User: How does a small antibody domain hold a surface that is greasy in one stretch and charged in the next? The target here is a HIT domain-containing protein from Streptomyces, possibly shown as just one domain, and the binder is a nanobody.
Target sequence: MCANDYTSDDIGWGILLRRGEAANAYLWRQGQVRGYCVLIHRGAPHVAEPTDLPEADAAAYWRDTLALGRALTAFYEPVKMNYSTLGNVVPHLHSHVCPRYAGESDPAPGGPLPWEVLGGGRQDEAQLLADASALRVLLGDA
Starting nanobody: QVQLVESGGGLVQAGGSLRLSCAASGSLFRVSGRGWYRQAPGKQRELVAAIFRDGKLAYADSVKGRFTLSRDNAKNTVYLQMNSLKPEDTAVYYCNVFKSDGYWGQGTQVTVSS

Folding the sequences together gives this model.
Amino acid sequence: MCANDYTSDDIGWGILLRRGEAANAYLWRQGQVRGYCVLIHRGAPHVAEPTDLPEADAAAYWRDTLALGRALTAFYEPVKMNYSTLGNVVPHLHSHVCPRYAGESDPAPGGPLPWEVLGGGRQDEAQLLADASALRVLLGDA
Amino acid sequence: QVQLVESGGGLVQAGGSLRLSCAASGSLFRVSGRGWYRQAPGKQRELVAAIFRDGKLAYADSVKGRFTLSRDNAKNTVYLQMNSLKPEDTAVYYCNVFKSDGYWGQGTQVTVSS
């Protein structure tokens, strides 16, 4: 996989929410967690680590992260937001930004979400498109 | 647990007005955001107007200046005042509560004749 495969506007696994300063934000189509998003750095050539970014680009990436987090908080009203920048499987710089909910809506209380939760079937497409349209308004770039 | 009731749809001539209502049960949703969406036959459901929990209002470009969203917290109801209606506004209008569960009503038909 190359960097261009991660930043396409037409991605089968996700709906583009925002082309930010440094990164694209996508609403994940699969799994059990409504509002799970992936933020993907647009770096060309490939950037693996956030510490490899020039300071201005790192700040822009963080601003993109915060904008996404604020929109998800406003729309889904989660009890907590999780922000995870990993890369053990896909090394290109990206961050998982996802709302966490109270009670039965949280499939992994007290811990990070496991991969099994993220890959468990497709969410309702009509609901995803409705969410995406409102989130694009909150993000101001739709 | 949560029920949304849309009402106020109907048949109206172009240039006319309708007022849609979205009443929600459950006090936990009084300040949650709500959105009106519409779906015409063969089209995707699209956002028409939204009020977010912080009071921010948003409208689709196609309805700006014609539609007005308002909220009555005492009645747990959001209203969409639709003025200067056009045949292009013909659709089923749905209300959605912006929250993790994503509750929808059954929809209310708006038909605008030319």
What does the site ask for?

Expert: It asks for two chemistries side by side. The target's helices offer A74, F75, A130, A134, V137 and L138, which suit greasy side chains. Its loops add charge: basic R34 and acidic E77. Binder residues are numbered straight along the chain, not by an antibody scheme. In the starting model, binder F52 lies against V137 and L138, F98 against F75 and A134, and R53 and K99 both form salt bridges with E77. Every effect on binding described here comes from structure prediction, as do the structures; none was measured in a laboratory.

User: Start in CDR1. Is the G to P at position 33 variant a stronger binder?

Expert: No, it's predicted to be a much weaker binder, so the starting design remains the incumbent. G33 sits near the target's E77 without a defined contact. With P33 the model finds no pose it trusts, so there are no new contacts to read. One inference is that proline's rigid ring doesn't suit the shape this loop needs.

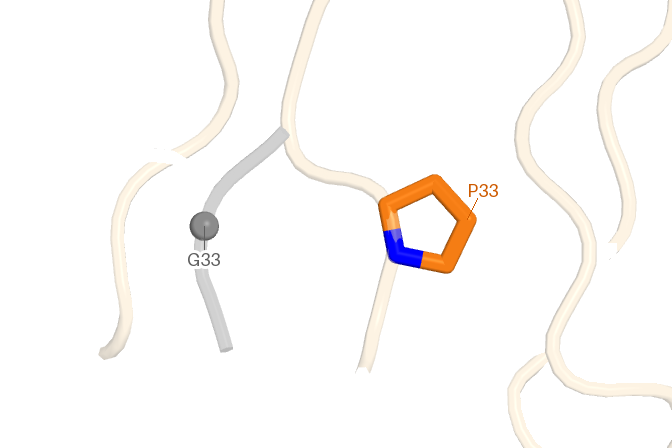
G33P, with the old side chain in gray and the new one in orange; no target residue, which would be blue, is close enough to be drawn. The close-ups each come from a single predicted structure, whose polar contacts are dashed; the description keeps to bonds found in a majority of the models.

User: Now a pair: F to Y at position 52 in CDR2 and K to E at position 99 in CDR3. Does it favour binding or disfavour it?

Expert: It disfavours it, strongly, by prediction, and the incumbent stays. F52 rests on the target's V137 and L138, while K99 pairs with E77 and makes backbone hydrogen bonds to R34 and F75. The variant has no reliable pose. E99 would plausibly repel E77, but with two edits made together, the blame can't be assigned.

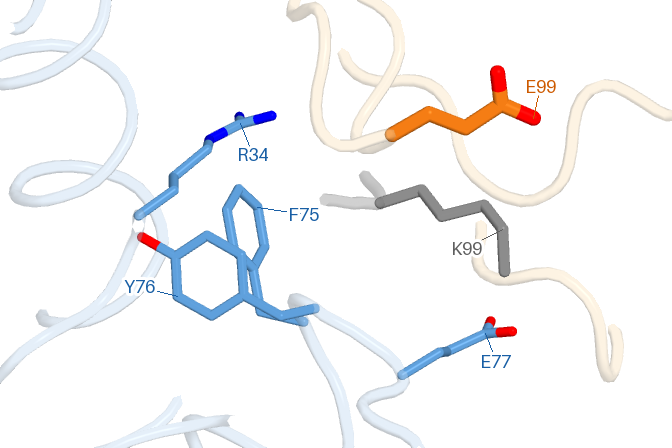
K99E, one of the two edits, near target residues R34, F75, Y76 and E77.

User: Take position 52 alone, then. Will F to L let the binder engage the target more strongly?

Expert: Yes, more strongly, the model predicts, and L52 is carried forward in a new incumbent. F52 touches V137 and L138; L52 touches A74 and L138 as the whole pose shifts. The backbones of G33 and L47 now hydrogen-bond to E77 and S133, though Y37 loses its bond to the backbone of A130. Perhaps the smaller side chain, still greasy, allows a better overall fit.

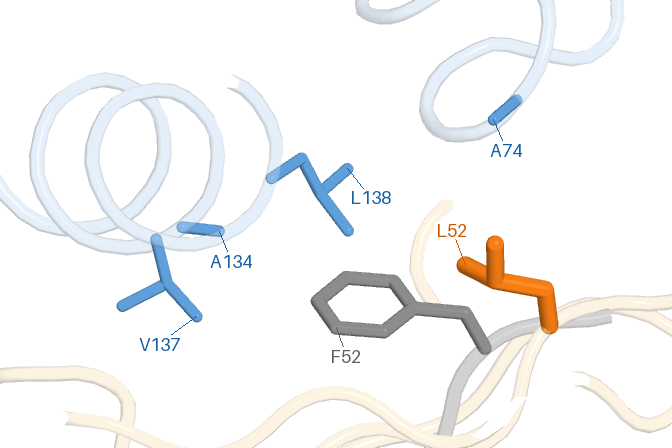
F52L beside target residues A74, A134, V137 and L138.

User: What about going smaller still, L to A at position 52, along with G to N at position 33? Does that confer improved recognition of the target?

Expert: No; predicted recognition worsens greatly, and the L52 incumbent stands. Before the edits, L52 covers A74 and L138, and G33's backbone bonds to E77. Afterwards the model offers no dependable pose. Alanine gives up much of leucine's greasy surface, a likely cost, but N33 may be at fault too.

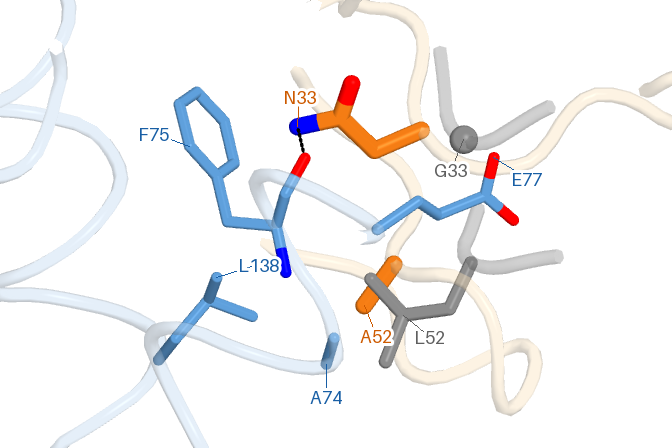
G33N and L52A near target residues A74, F75, E77 and L138.

User: Next, Y to R at position 59, at the edge of CDR2, with S to N at position 100 in CDR3. Is this variant a stronger binder?

Expert: No, it's predicted to bind about as well, so neither edit is kept. Y59 lies near the target's V137 and D141 without a firm contact; R59 gains a backbone hydrogen bond to D141. N100 keeps the backbone bond to R34 that S100 has. The interface changes little, which fits the result.

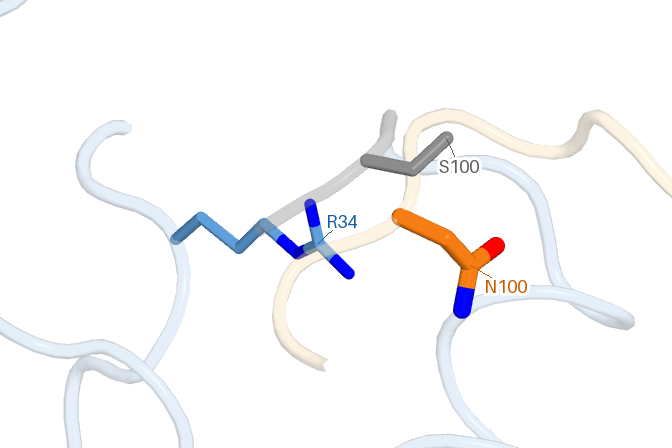
S100N, one of the two edits, beside target residue R34.

User: Back to position 99. Does K to M favour binding or disfavour it?

Expert: It disfavours it, according to the prediction, and K99 stays. In this incumbent, K99 makes a backbone hydrogen bond to R34 and lies against Y76. M99 loses both contacts and rests on E77 instead. A greasy side chain is probably a poor partner for that acid. Y59 gains a backbone bond to D141, evidently not enough to compensate.

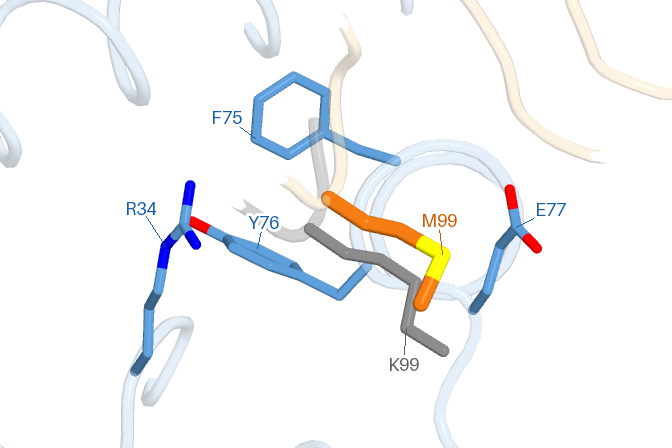
K99M near target residues R34, F75, Y76 and E77.

User: Its neighbour is F98. Will F to I at position 98 let the binder engage the target more strongly?

Expert: No, much less strongly, by prediction, so F98 remains. Both side chains lie against the target's F75, but with I98 the backbone bonds from G33 to E77 and from K99 to R34 disappear. The inference is that isoleucine, lacking an aromatic ring, is a poorer match for F75.

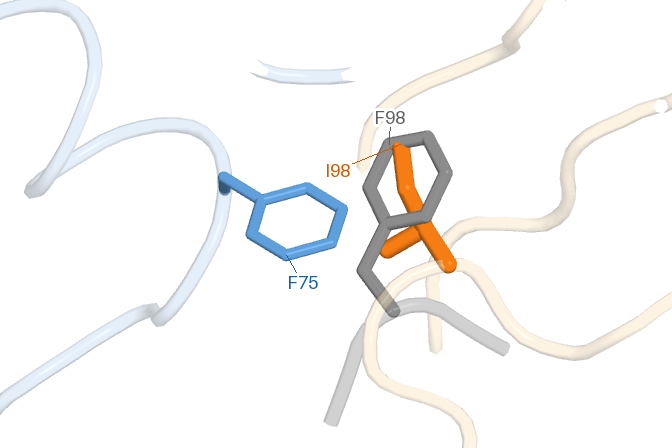
F98I against target residue F75.

User: Does K to L at position 99 confer improved recognition of the target?

Expert: No; recognition is predicted to worsen badly, and the incumbent is unchanged. L99 still touches the target's Y76, as K99 does, but loses the backbone bond to R34. As with M99, a greasy side chain seems ill suited to a spot so near E77.

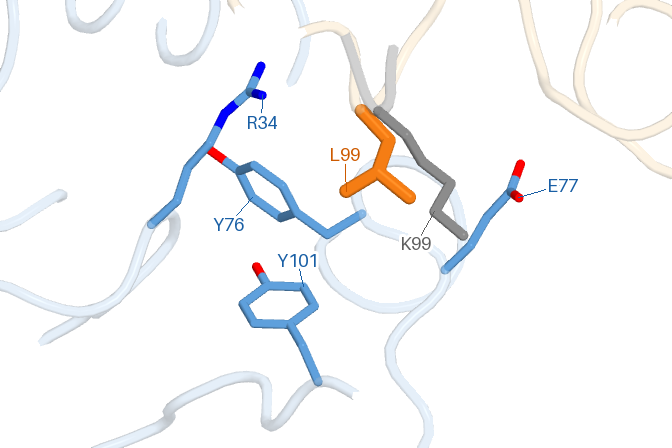
K99L near target residues R34, Y76, E77 and Y101.

User: And K to E at position 99, this time by itself? Is that variant a stronger binder?

Expert: No, it's a far weaker binder in the predictions, and K99 is retained. The contacts with R34 and Y76 go, and E99 sits close to the target's E77, acid facing acid. Repulsion is the natural inference. It also makes E99 a likely contributor to the earlier paired failure, though Y52 has not been tested alone.

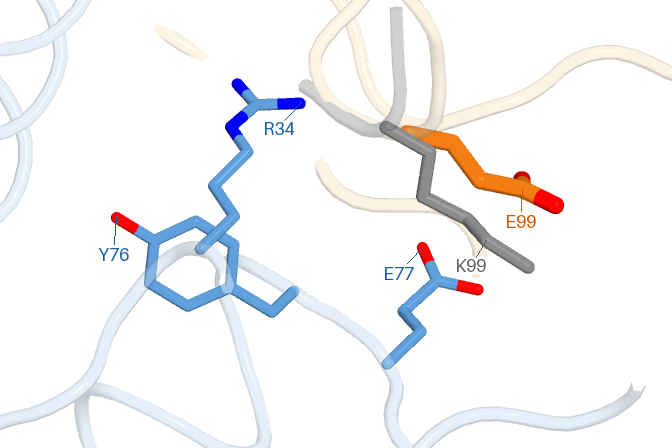
K99E beside target residues R34, Y76 and E77.

User: Consider G to F at position 33 with R to H at position 53 in CDR2. Does this pair favour binding or disfavour it?

Expert: The model says it disfavours it, by a wide margin, so both original residues stay. R53 forms a salt bridge with the target's E77, and G33's backbone bonds to the same residue. The variant yields no trustworthy pose. Histidine is a less dependable positive charge than arginine, and phenylalanine is far bulkier than glycine; either could be responsible.

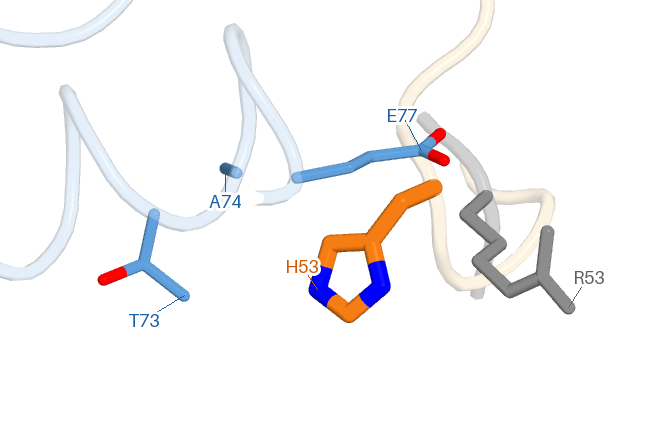
R53H, one of the two edits, near target residues T73, A74 and E77.

User: Further along CDR3, will S to R at position 100 plus D to N at position 101 let the binder engage the target more strongly?

Expert: Yes, more strongly, the model expects, and both edits join L52 in the new incumbent. The contacts don't readily explain why. S100's backbone bond to R34 is lost, and R100 has only a marginal contact there. N101 now lies against R34, where D101 was merely nearby. Which edit helps, or whether both do, is unresolved.

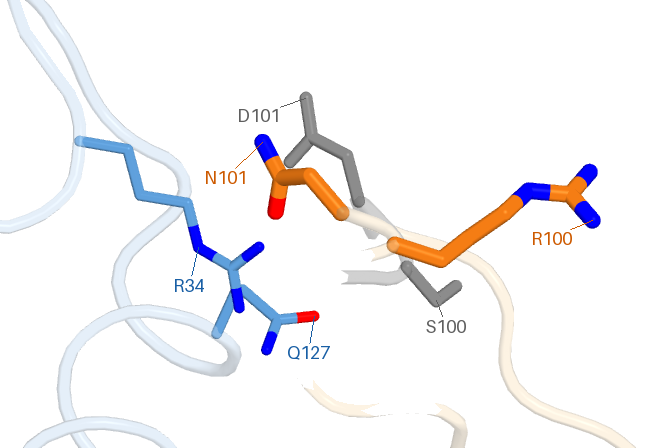
S100R and D101N near target residues R34 and Q127.

User: With those in place, does K to G at position 99 confer improved recognition of the target?

Expert: Yes, predicted recognition improves, and G99 is carried forward. K99 bonds to R34 through its backbone and touches E77. G99 instead pairs backbone to backbone with the target's F75, while R100 gains backbone bonds to R34 and Y76, and Y37 bonds to the backbone of A130. Some contacts go, including N101 against R34. Glycine, with no side chain to place, may let the loop sit closer.

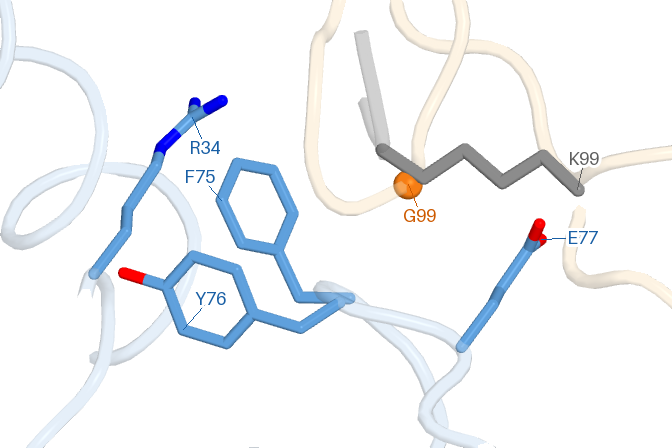
K99G near target residues R34, F75, Y76 and E77.

User: In CDR1, is the S to T at position 32 variant a stronger binder?

Expert: No, it's predicted to bind about as well, and S32 is kept. S32 hydrogen-bonds to the target's E77; T32 stays near but loses that bond. The inference is that this one hydrogen bond adds little here, perhaps because R53 already pairs with E77.

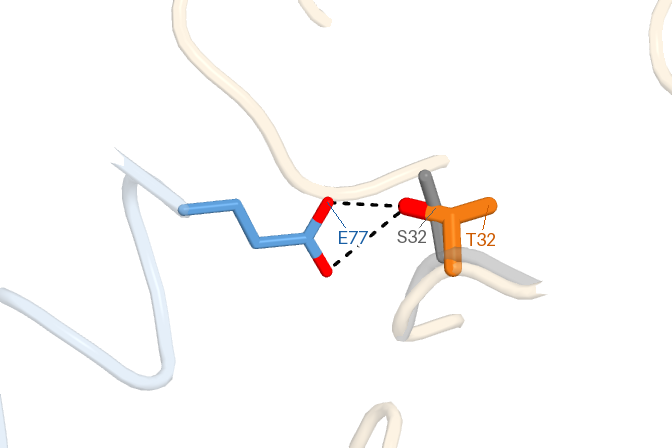
S32T beside target residue E77.

User: Now G to R at position 33, with L to F at position 52. Does the pair favour binding or disfavour it?

Expert: It disfavours it, in the model's estimate, and the incumbent holds. R33 gains a salt bridge with the target's E77, and F52 touches A74 and L138 just as L52 does. But S32's bond to E77 goes, as do backbone bonds from R100 to Y76 and from N101 to R34. The added charge pairing apparently doesn't cover those losses, and the two edits can't be separated.

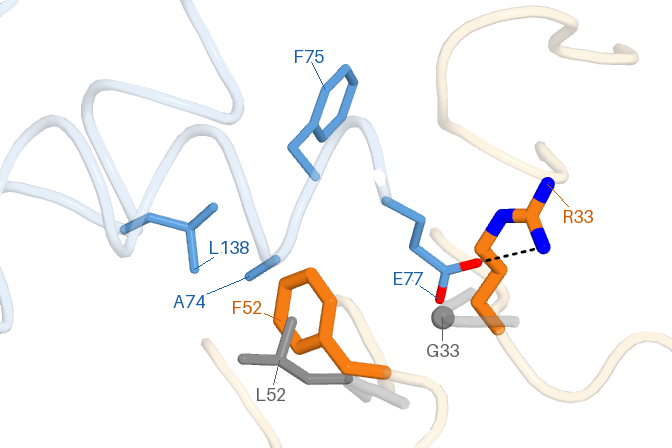
G33R and L52F near target residues A74, F75, E77 and L138.

User: Will S to D at position 32 together with R to G at position 100 let the binder engage the target more strongly?

Expert: No, less strongly, by prediction, so neither is adopted. D32 puts an acid close to the target's E77, where repulsion is likely. G100 keeps the backbone bonds to R34 and Y76 but loses the R100 side chain's contact with Y101 and S105. Either edit could contribute.

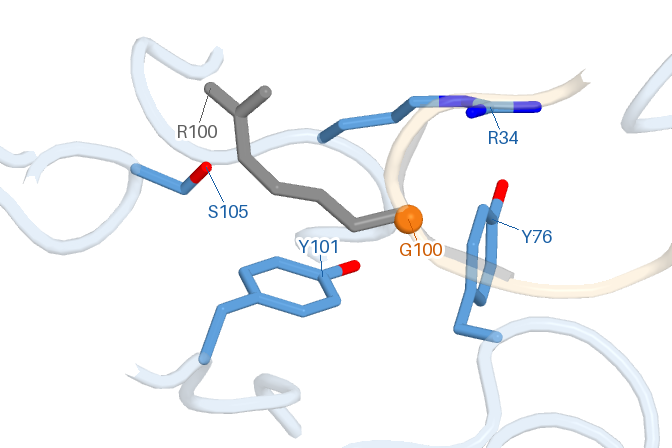
R100G, one of the two edits, near target residues R34, Y76, Y101 and S105.

User: If E77 attracts positive charge, does G to R at position 99 confer improved recognition of the target?

Expert: No; the model predicts that recognition worsens, and G99 stays. R99 does reach E77, and its backbone bonds to R34. However, the backbone pairings of G99 with F75 and of R100 with Y76 are lost, along with Y37's bond to A130. Attraction to E77 seems not to repay the room a large side chain takes up.

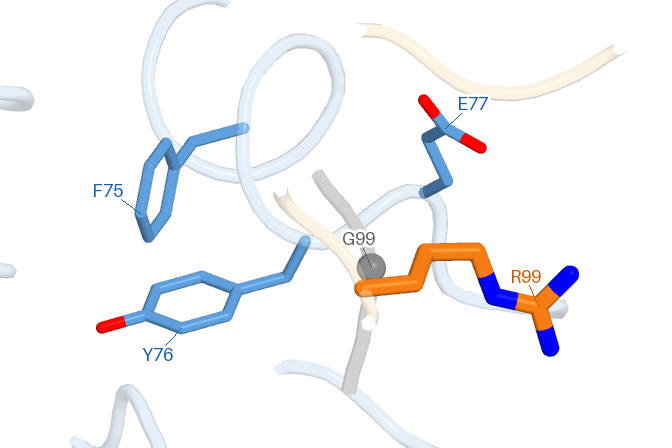
G99R near target residues F75, Y76 and E77.

User: Try leucine at both neighbours: F to L at position 98 and G to L at position 99. Is this variant a stronger binder?

Expert: No, it's predicted to be a much weaker binder, and the incumbent remains. L98 still touches the target's F75, but L99 loses the backbone pairing with it, and S32, Y37 and R100 lose hydrogen bonds too. Losing the aromatic ring and filling glycine's space are both plausible causes, not separated here.

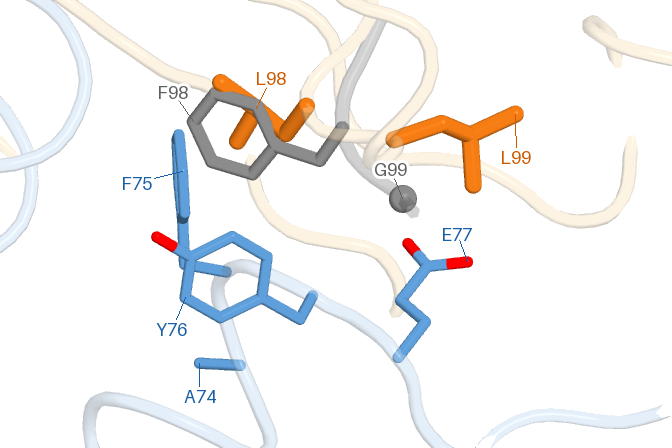
F98L and G99L near target residues A74, F75, Y76 and E77.

User: Does F to K at position 98 favour binding or disfavour it?

Expert: It disfavours it, heavily, in the predictions, so F98 stays. F98 lies against the target's F75, and with K98 no credible pose emerges. A charged side chain probably fares badly where an aromatic one meets a greasy surface.

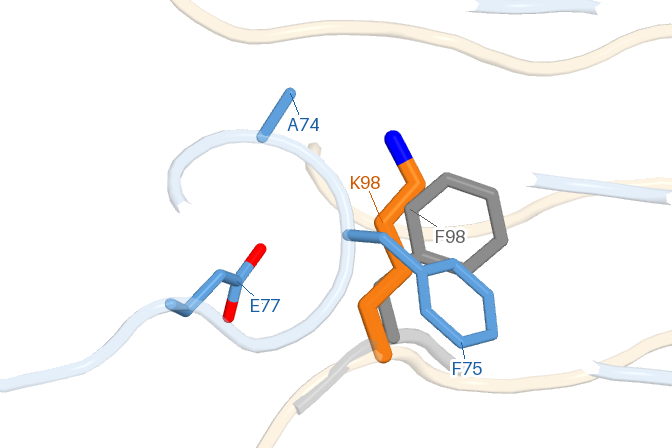
F98K near target residues A74, F75 and E77.

User: So which design comes out ahead, and what does this target want from a binder?

Expert: The best is the incumbent carrying L52, G99, R100 and N101, predicted to bind far better than the starting design.
Final nanobody: QVQLVESGGGLVQAGGSLRLSCAASGSLFRVSGRGWYRQAPGKQRELVAAILRDGKLAYADSVKGRFTLSRDNAKNTVYLQMNSLKPEDTAVYYCNVFGRNGYWGQGTQVTVSS

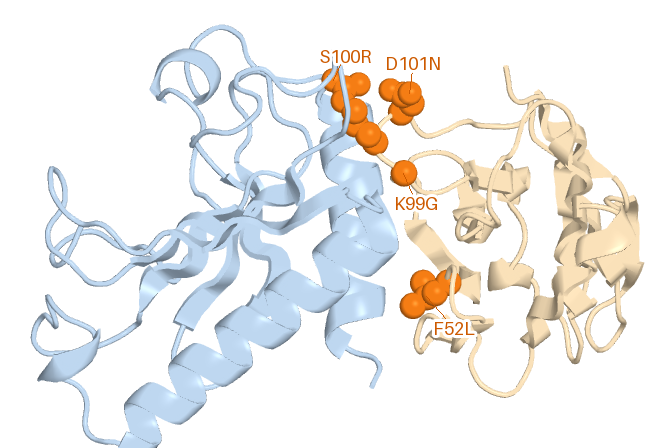
The whole final complex, with the target in pale blue, the binder in pale orange and the side chains that differ from the start as orange spheres.

The predictions favor an aromatic F at 98 against the target's F75: I and K each fail alone, and L fails alongside a second edit. At 52 they favor a mid-sized greasy side chain facing A74 and L138. L beats F directly, while A and Y lose only in pairs, so their own effects are uncertain.

Position 99 wants no side chain once R100 and N101 are present. G beats K there, and R then does worse than G. Before those two edits, M, L and E all lose to K. Backbone pairing with the target seems to matter more here than reaching for E77. R100 and N101 arrive together, so their credit is shared.

E77 is best met from position 53, where R keeps its salt bridge; H is tried only beside another edit. Keep G at 33: P fails alone, and N, F and R all lose in pairs. At 32, S and T serve equally, but an acid near E77 is a risk. The unedited Y37, L47 and W104 support the greasy side by contacting the helix around A130 to V137. Above all, avoid acids facing E77, charge against F75 and bulk where the loop needs glycine.